# Nanobody substitutions against a Flavobacterium DUF6686 protein

The target is a DUF6686 family protein from Flavobacterium, possibly a single domain of it. The binder is a 120-residue nanobody, numbered sequentially along its chain.

Target sequence: MKCNHVLLKETENGQLVYIKKEDRYQLSYKNLNFSLSHLELDTLYNYLICIDAEYWEEEYKNSIYKRKIPIPTTQKNFIILLDQFELIELQYLLSIVIKAETGRKIVINLPFFWN

Starting nanobody: QVQLQESGGGLVQPGGSLRLSCAASGSISRMNIMGWYRQTPGNQRELVATISNTGIARYADSLKGRFTISRENAENTVYLQMNSLKPEDTAIYYCKYEELRSILDAIDYWGQGTQVTVSS

Predicted starting complex, target first:
């Protein structure tokens, strides 16, 4: 019997879970699932906080697509589209802070700022 | 493709202040995070602070309000204001520029480092 999974964050549409035995994170968001190392989680979070949502909403204001924020993946012919609510929700799910000084497991300080 | 020029290090007495700066030049992308790391001999580099192109800052917990990161996007320059300096802050401080190409594809660029020494 093992409690291998630690729920770190949850919203209506997703969750972030730490998997102890694998030292990995599982991000589940709507139909998307990511298996992430700590570095990959940080890189994903860093990407999302760099997005200027207002720029993309204006750039695609006349688009037929409801979701106007393009998120490039490592596959050049595959992008993820988000709306602003989804972007903010993902930023929240991924907003964990790790102390830089040790190789210790996650110390979670949750910055609650929206920009 | 990105070059980083650090400045502002030096010798300071305990309790003093220093302001580090780092200017990025070359092929600057819009999607980037700039920040500062520090290293003492025999240890790994540790995070000090980062700030995104949209102004979101993150700090190492151990620095609790003594350091403030800021940036000037028009100049691609990041600053670290270090107040209430202690001898344990003595280290080489490195500027980092992280280029974000996609959700899991990032490239790191590092400055040459600038020495900060806090001693009486």
């Amino acid at each position: 019997m093992k409690c291998n999974h630690v729920l770190l964050k949850e919203t209506e549409n997703g969750q972030l879970v730490y998997i102890k035995k694998e030292d990995r994170y599982q991000l589940s968001y709507k139909n998307l699932n990511f298996s992430l190392s700590h570095l990959e989680l940080d890189t994903l979070y860093n990407y999302l906080i760099c997005i200027d949502a207002e720029y993309w909403e204006e750039e695609y204001k006349n688009s037929i697509y409801k979701r106007k924020i393009p998120i490039p993946t490592t596959q050049k012919n595959f992008i993820i589209l988000l709306d602003q609510f989804e972007l903010i929700e993902l930023q929240y799910l991924l907003s964990i802070v790790i102390k830089a000084e040790t190789g210790r497991k996650i110390v979670i300080n949750l910055p609650f700022f929206w920009n | 493709q990105v070059q980083l020029q650090e400045s502002g290090g030096g010798l300071v007495q305990p309790g003093g202040s220093l302001r580090l700066s780092c200017a990025a030049s070359g092929s600057i992308s819009r999607m980037n995070i700039m920040g500062w790391y520090r290293q003492t001999p025999g240890n790994q580099r540790e995070l000090v602070a980062t700030i995104s192109n949209t102004g979101i800052a993150r700090y190492a917990d151990s620095l609790k309000g003594r350091f403030t990161i800021s940036r000037e996007n028009a100049e691609n320059t990041v600053y670290l204001q270090m107040n209430s300096l202690k001898p344990e802050d003595t280290a080489i401080y490195y500027c980092k520029y992280e280029e974000l190409r996609s959700i899991l594809d990032a490239i790191d660029y590092w400055g040459q480092g600038t020495q900060v020494t806090v001693s009486s």

The site centers on the target's helical stretch from Glu40 to Cys50, with nearby strand and loop residues including Ile51, Ile71 and Pro72. Every structure and binding effect described here is computed, not measured. Each variant is built on the running best, initially the starting nanobody, and all substitutions are in the binder.

## Serine in place of Ile33, isoleucine in place of Leu104

Ile33 in CDR1 packs against the target's Asn46, Ile49 and Cys50, and Leu104 in CDR3 against its Glu40. Judged against the running best, the pair confers greatly diminished predicted binding. No reliable pose emerges. Serine may strip away useful nonpolar surface, but either substitution could be responsible.

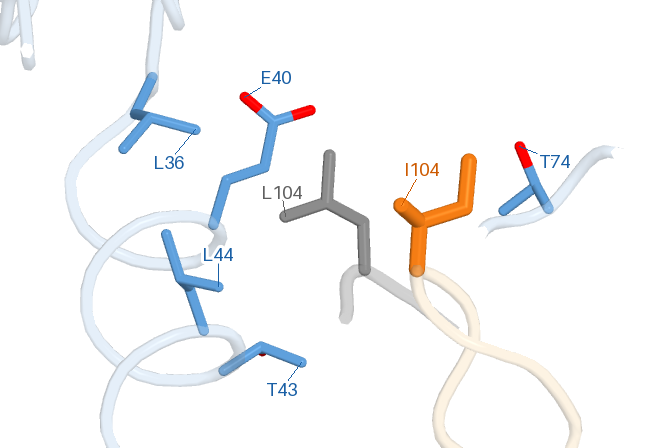
Isoleucine in place of Leu104, overlaid on the earlier pose near target Glu40, Thr43 and Leu44, with the old side chain gray, the new orange and the target blue. Throughout, dashed lines are the polar contacts of just the one model drawn; the discussion ignores those that don't recur across predictions.

## Tryptophan in place of Met31

Met31 in CDR1 lies against the target's Tyr47, Cys50 and Ile51. What this variant does to modelled binding is reduce it sharply. The complex cannot be placed with confidence, which suggests that a rigid, bulky ring does not fit where flexible methionine does.

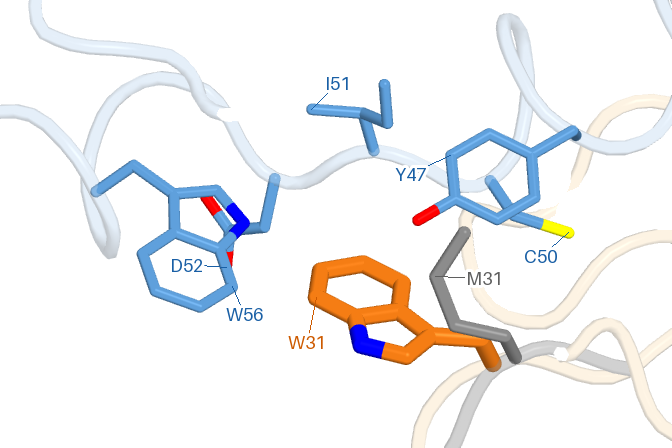
Tryptophan in place of Met31, with target Tyr47, Cys50 and Ile51.

## Histidine in place of Ser52, alanine in place of Asp105

Ser52 in CDR2 meets the target's Ile49, while Asp105 in CDR3 only grazes its Thr43 and Thr74. The predicted binding is much weakened relative to the running best. There is no dependable pose to inspect. Histidine may crowd the helix, though its effect is not isolated.

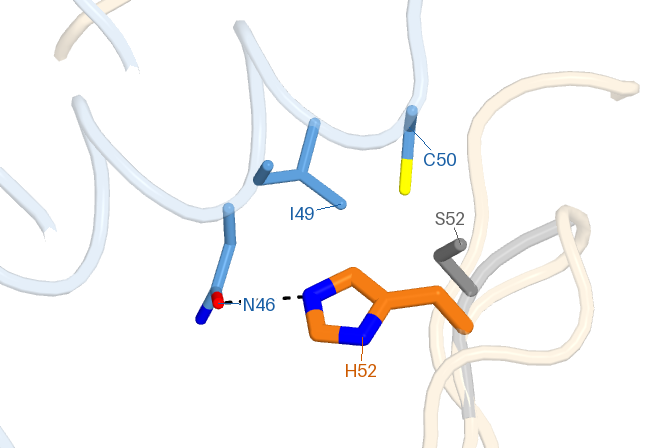
Histidine in place of Ser52, with target Asn46, Ile49 and Cys50.

## Isoleucine in place of Arg30, tyrosine in place of Ala57

Arg30 in CDR1 brushes the target's Asp52 and Tyr55, and Ala57 in CDR2 has no lasting contact. Together the substitutions confer far poorer predicted binding. The pose becomes uncertain, and the sparse original contacts do not explain why.

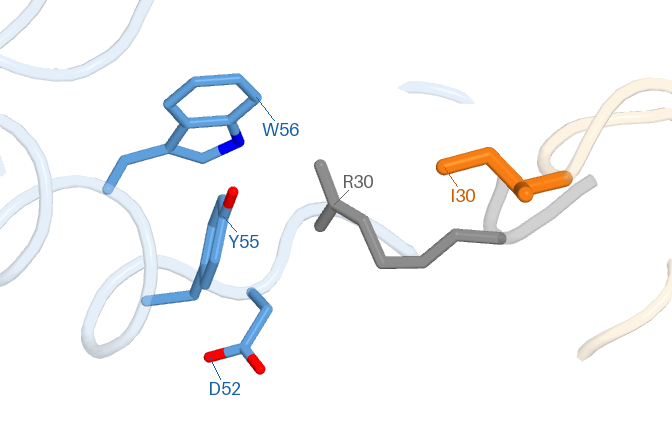
Isoleucine in place of Arg30, with target Asp52, Tyr55 and Trp56.

## Glutamine in place of Arg58, proline in place of Tyr59

In CDR2, Arg58 forms a salt bridge with the target's Asp42, packs on its Tyr45 and hydrogen-bonds to its Asn46. Tyr59 makes no consistent contact. What the variant does to computed binding is essentially nothing, and it is not kept.

In a shifted pose, Gln58 only skims the helix, Pro59 stays clear and binder Ile103 gains the target's Tyr47. The salt bridge appears dispensable, or its loss is offset.

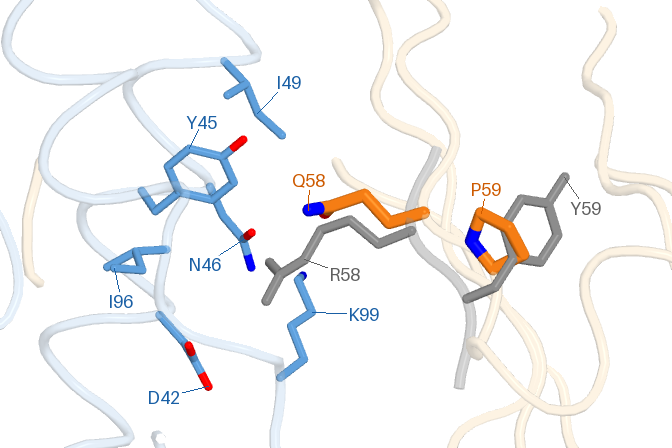
Glutamine in place of Arg58 and proline in place of Tyr59, with target Asp42, Tyr45 and Asn46.

## Proline in place of Ile103

Ile103 in CDR3 packs against the target's Leu44, Ile71 and Thr73 and shares a backbone hydrogen bond with its Pro72. The predicted binding is improved, and this variant becomes the running best.

The pose shifts, with Pro103 resting on the target's Tyr47 and Pro72 and modelled in a backbone hydrogen bond with its Leu44. Binder Ser102 loses its packing on the target's Pro72 and Thr73. Proline's ring may hold the loop in a suitable shape while supplying compact nonpolar surface.

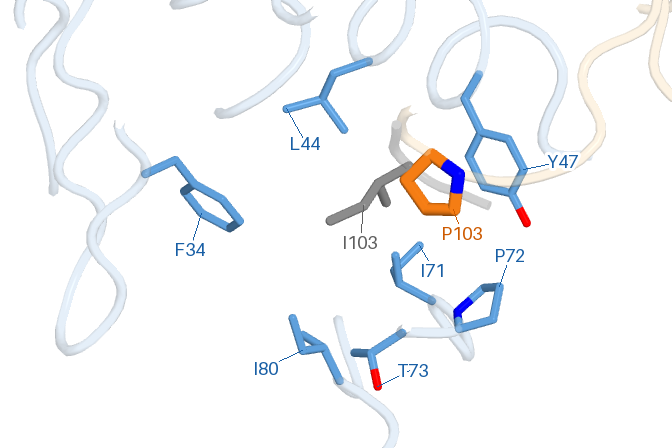
Proline in place of Ile103, with target Leu44, Tyr47, Ile71 and Pro72.

## Leucine in place of Ser52, tyrosine in place of Ser102

Ser52 sits against the target's Ile49, and Ser102 in CDR3 now lightly touches its Thr43 and Tyr47. Judged against the running best, the pair confers greatly diminished predicted binding.

The nanobody adopts a different pose, with Leu52 on the target's Ile49 and Cys50 and Tyr102 on its Pro72, Thr73 and Thr74. The added bulk may force a poorer fit despite these contacts. Both variants that enlarge Ser52 fare badly, though each carries another substitution.

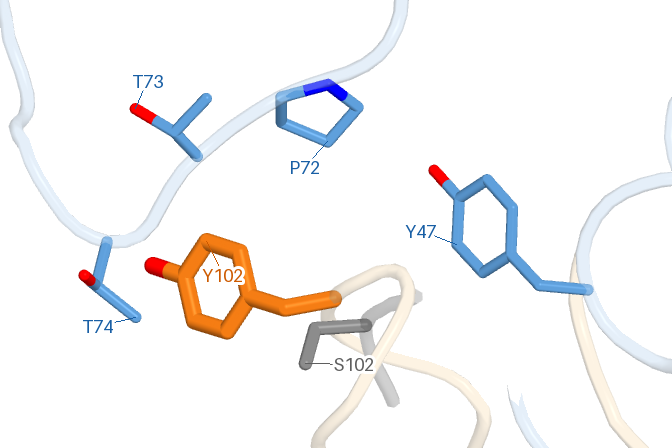
Tyrosine in place of Ser102, with target Tyr47, Pro72, Thr73 and Thr74.

## Serine in place of Asn53, threonine in place of Ala106

Asn53 in CDR2 packs on the target's Cys50 and hydrogen-bonds to its backbone. Ala106 in CDR3 grazes the target's Thr43. The variant reduces modelled binding by a wide margin.

Ser53 hardly reaches Cys50, and Thr106 remains peripheral. As the pose shifts, binder Glu98 and Pro103 lose their hydrogen bonds to the target's Asn46 and Leu44, respectively. Serine is plausibly too short to anchor this end of the helix, although threonine may contribute to the loss.

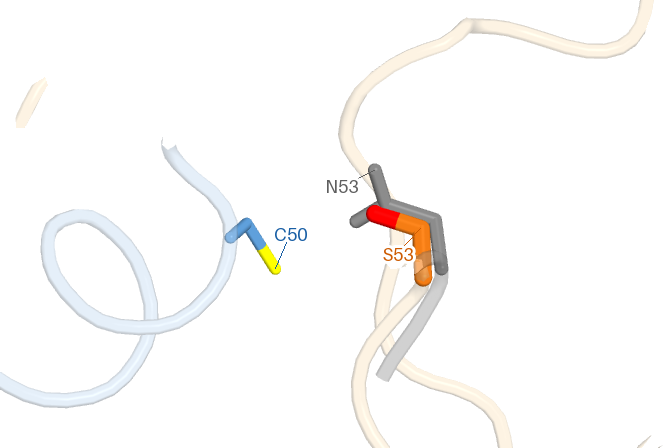
Serine in place of Asn53, with target Cys50.

## Isoleucine in place of Arg58, glutamine in place of Glu98

Arg58 contacts the target's Asp42, Tyr45, Asn46 and Ile98, while binder Glu98 in CDR3 hydrogen-bonds to that same Asn46. The predicted binding is improved, and both substitutions enter the running best.

The pose shifts and Ile58 packs against the target's Ile106 and Ile108. Gln98 keeps the bond to Asn46. Nonpolar packing may repay the lost salt bridge, and a neutral amide may be easier to bury than a carboxylate, but the credit cannot be divided.

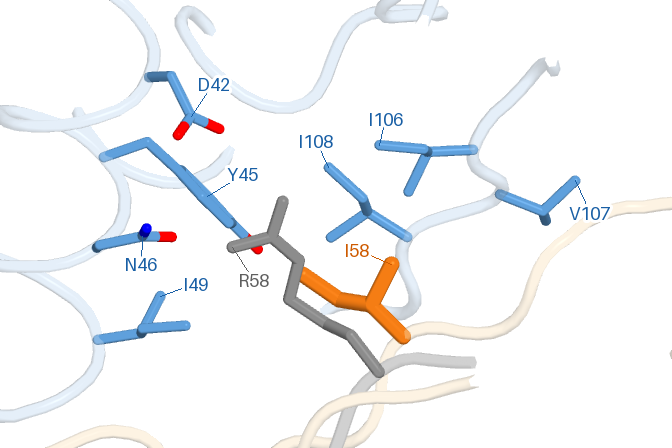
Isoleucine in place of Arg58, with target Asp42, Tyr45, Ile106 and Ile108.

## Proline in place of Ile33, glutamate in place of Leu100

Both old residues pack on the target's Asn46 and Cys50, with Ile33 also reaching its Ile49 and Leu100, in CDR3, its Tyr47. The pair confers far weaker predicted binding than the running best. No trustworthy pose is found. Proline could distort the binder's backbone, and glutamate would put a charge against a largely nonpolar patch.

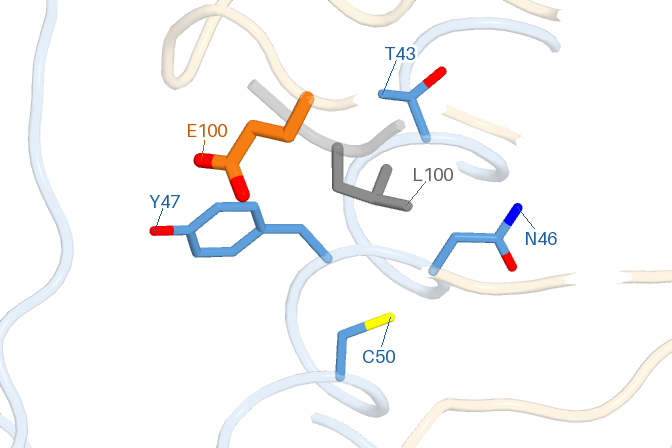
Glutamate in place of Leu100, overlaid on the earlier pose, with target Thr43, Asn46, Tyr47 and Cys50.

## Serine in place of Ile58, isoleucine in place of Pro103

Ile58 lies on the target's Ile106 and Ile108, and Pro103 engages its Leu44, Tyr47 and Pro72. What this variant does to computed binding is reduce it.

Ser58 has no stable contact, whereas Ile103 packs on the target's Leu44, Tyr47 and Thr73 and makes backbone hydrogen bonds with its Leu44 and Pro72. Lost packing at 58, lost rigidity at 103, or both may outweigh those contacts.

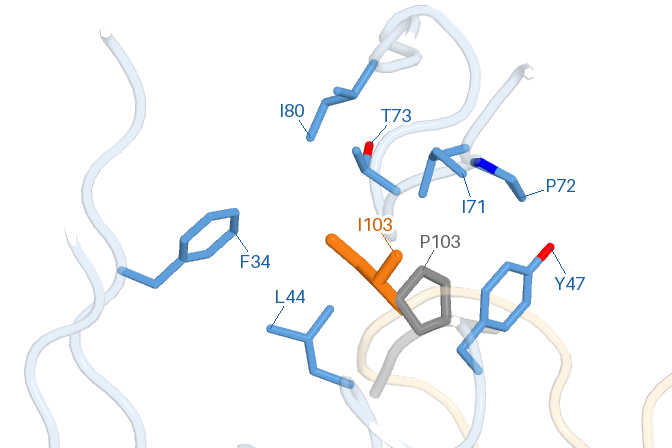
Isoleucine in place of Pro103, with target Leu44, Tyr47, Pro72 and Thr73.

## Methionine in place of Leu100, glycine in place of Ser102

Leu100 covers the target's Asn46, Tyr47 and Cys50, while Ser102 has only glancing contact with its Thr43 and Tyr47. The predicted binding is improved, and the pair is carried forward.

Met100 keeps leucine's partners and adds Thr43, Gly102 stays marginal, and binder Pro103 gains the target's Ile71. Methionine's reach and glycine's backbone freedom could each help the loop settle.

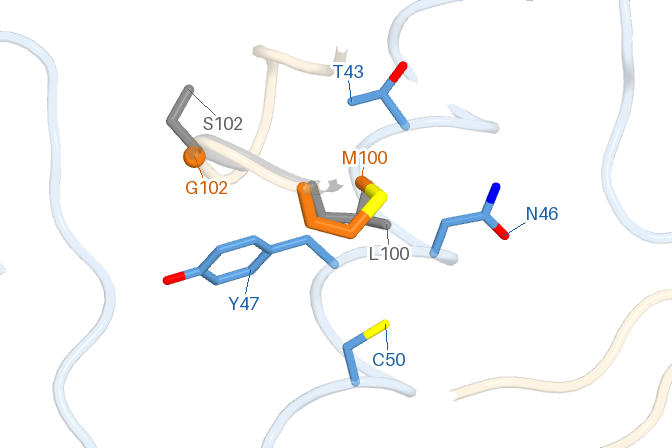
Methionine in place of Leu100 and glycine in place of Ser102, with target Thr43, Asn46, Tyr47 and Cys50.

## Valine in place of Ile33, serine in place of Asp105

Ile33 spans the target's Asn46, Ile49 and Cys50, and Asp105 brushes its Thr43. Judged against the running best, the pair confers no real change in predicted binding and is not adopted.

Val33 retains only Asn46, Ser105 still brushes Thr43, and binder Met100 loses the target's Cys50. A slightly smaller nonpolar residue at 33 seems tolerable.

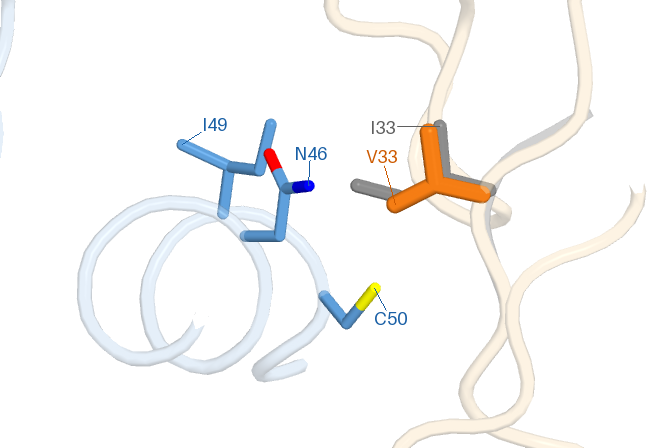
Valine in place of Ile33, with target Asn46, Ile49 and Cys50.

## Leucine in place of Gly102

Gly102 makes only faint contact with the target's Thr43 and Tyr47. The variant does essentially nothing to modelled binding, so glycine stays.

Leu102 packs on the target's Pro72 and Thr74, and binder Leu104 gains its Leu44, but binder Pro103 loses its contact with target Ile71. The gains and the loss may cancel.

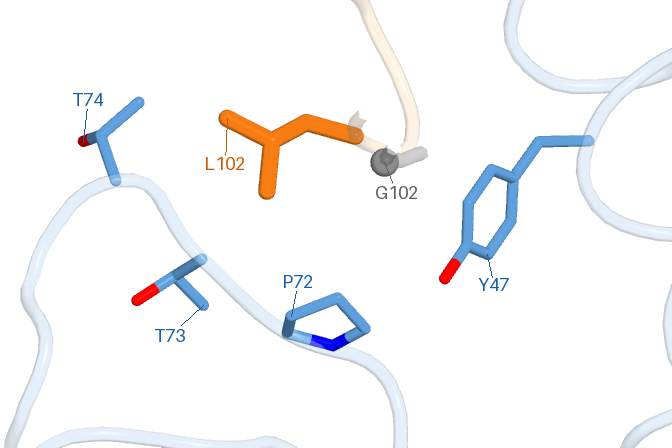
Leucine in place of Gly102, with target Tyr47, Pro72 and Thr74.

## Valine in place of Ile33, leucine in place of Arg101

Ile33 rests on the target's Asn46, Ile49 and Cys50, while Arg101 in CDR3 has no persistent partner. The predicted binding is about unchanged, and the running best stands. Val33 again keeps only Asn46, and Leu101 stays off the target, which probably explains why that substitution matters little.

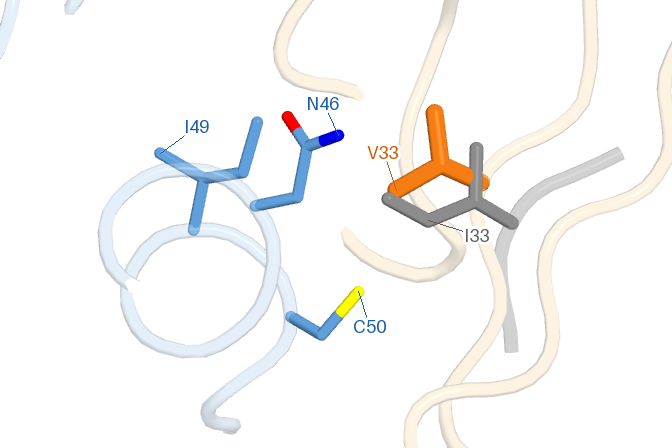
Valine in place of Ile33, with target Asn46, Ile49 and Cys50.

## Serine in place of Pro103, leucine in place of Ala106

Pro103 packs on the target's Tyr47, Ile71 and Pro72 and has a backbone hydrogen bond with its Leu44. Ala106 skims the target's Thr43. The pair confers greatly diminished predicted binding.

Ser103 keeps Leu44 and Tyr47 and hydrogen-bonds to the Pro72 backbone, but no longer packs on Ile71 or Pro72. Leu106 packs on Thr43, which binder Met100 loses. The loop may miss proline's ring, or leucine may crowd methionine away.

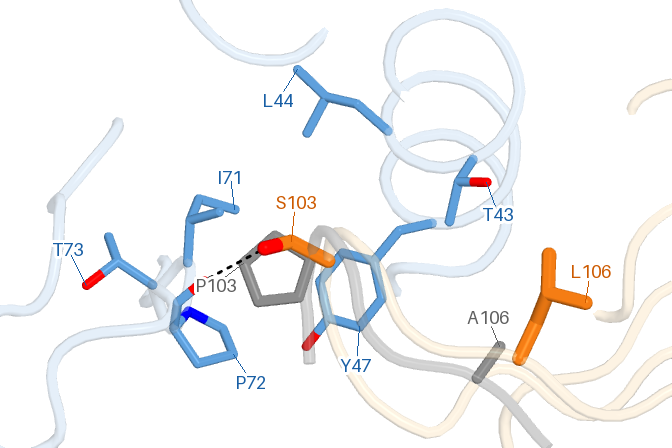
Serine in place of Pro103 and leucine in place of Ala106, with target Thr43, Leu44, Tyr47, Ile71 and Pro72.

## The resulting design

The overall best carries Ile58, Gln98, Met100, Gly102 and Pro103. It is predicted to bind far better than the starting nanobody, with a confidently modelled interface in which Ile58 now lies on the target's Tyr45.

Final nanobody: QVQLQESGGGLVQPGGSLRLSCAASGSISRMNIMGWYRQTPGNQRELVATISNTGIAIYADSLKGRFTISRENAENTVYLQMNSLKPEDTAIYYCKYQEMRGPLDAIDYWGQGTQVTVSS

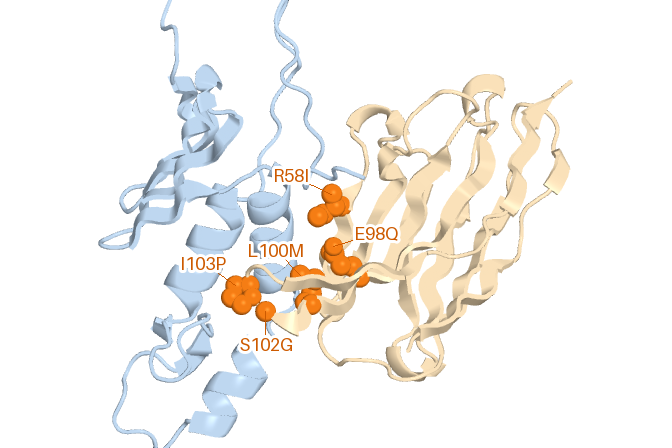
The final complex, with the target pale blue, the binder pale orange and side chains that differ from the start as orange spheres.

## What this target wants from a binder

The predictions favor moderately sized nonpolar side chains over the target's Tyr47, Ile49 and Cys50: methionine at binder positions 31 and 100, and isoleucine or valine at 33. Compact polar residues complete the fit, with binder Ser52, Asn53 and Thr54 hydrogen-bonding to the target backbone at Ile49 and Cys50, and Gln98 to the target's Asn46. Proline at binder position 103, against the target's Tyr47, Ile71 and Pro72, is the one substitution shown to help on its own. Isoleucine suits binder position 58, where a salt bridge seems unnecessary, and positions 101 and 102 allow some variety.

The predictions disfavor tryptophan at binder position 31. On evidence from paired substitutions only, they also argue against enlarging binder Ser52 or Ala106, shortening Asn53, and placing serine or proline at 33, glutamate at 100 or serine at 103. Added contacts alone do not ensure better predicted binding.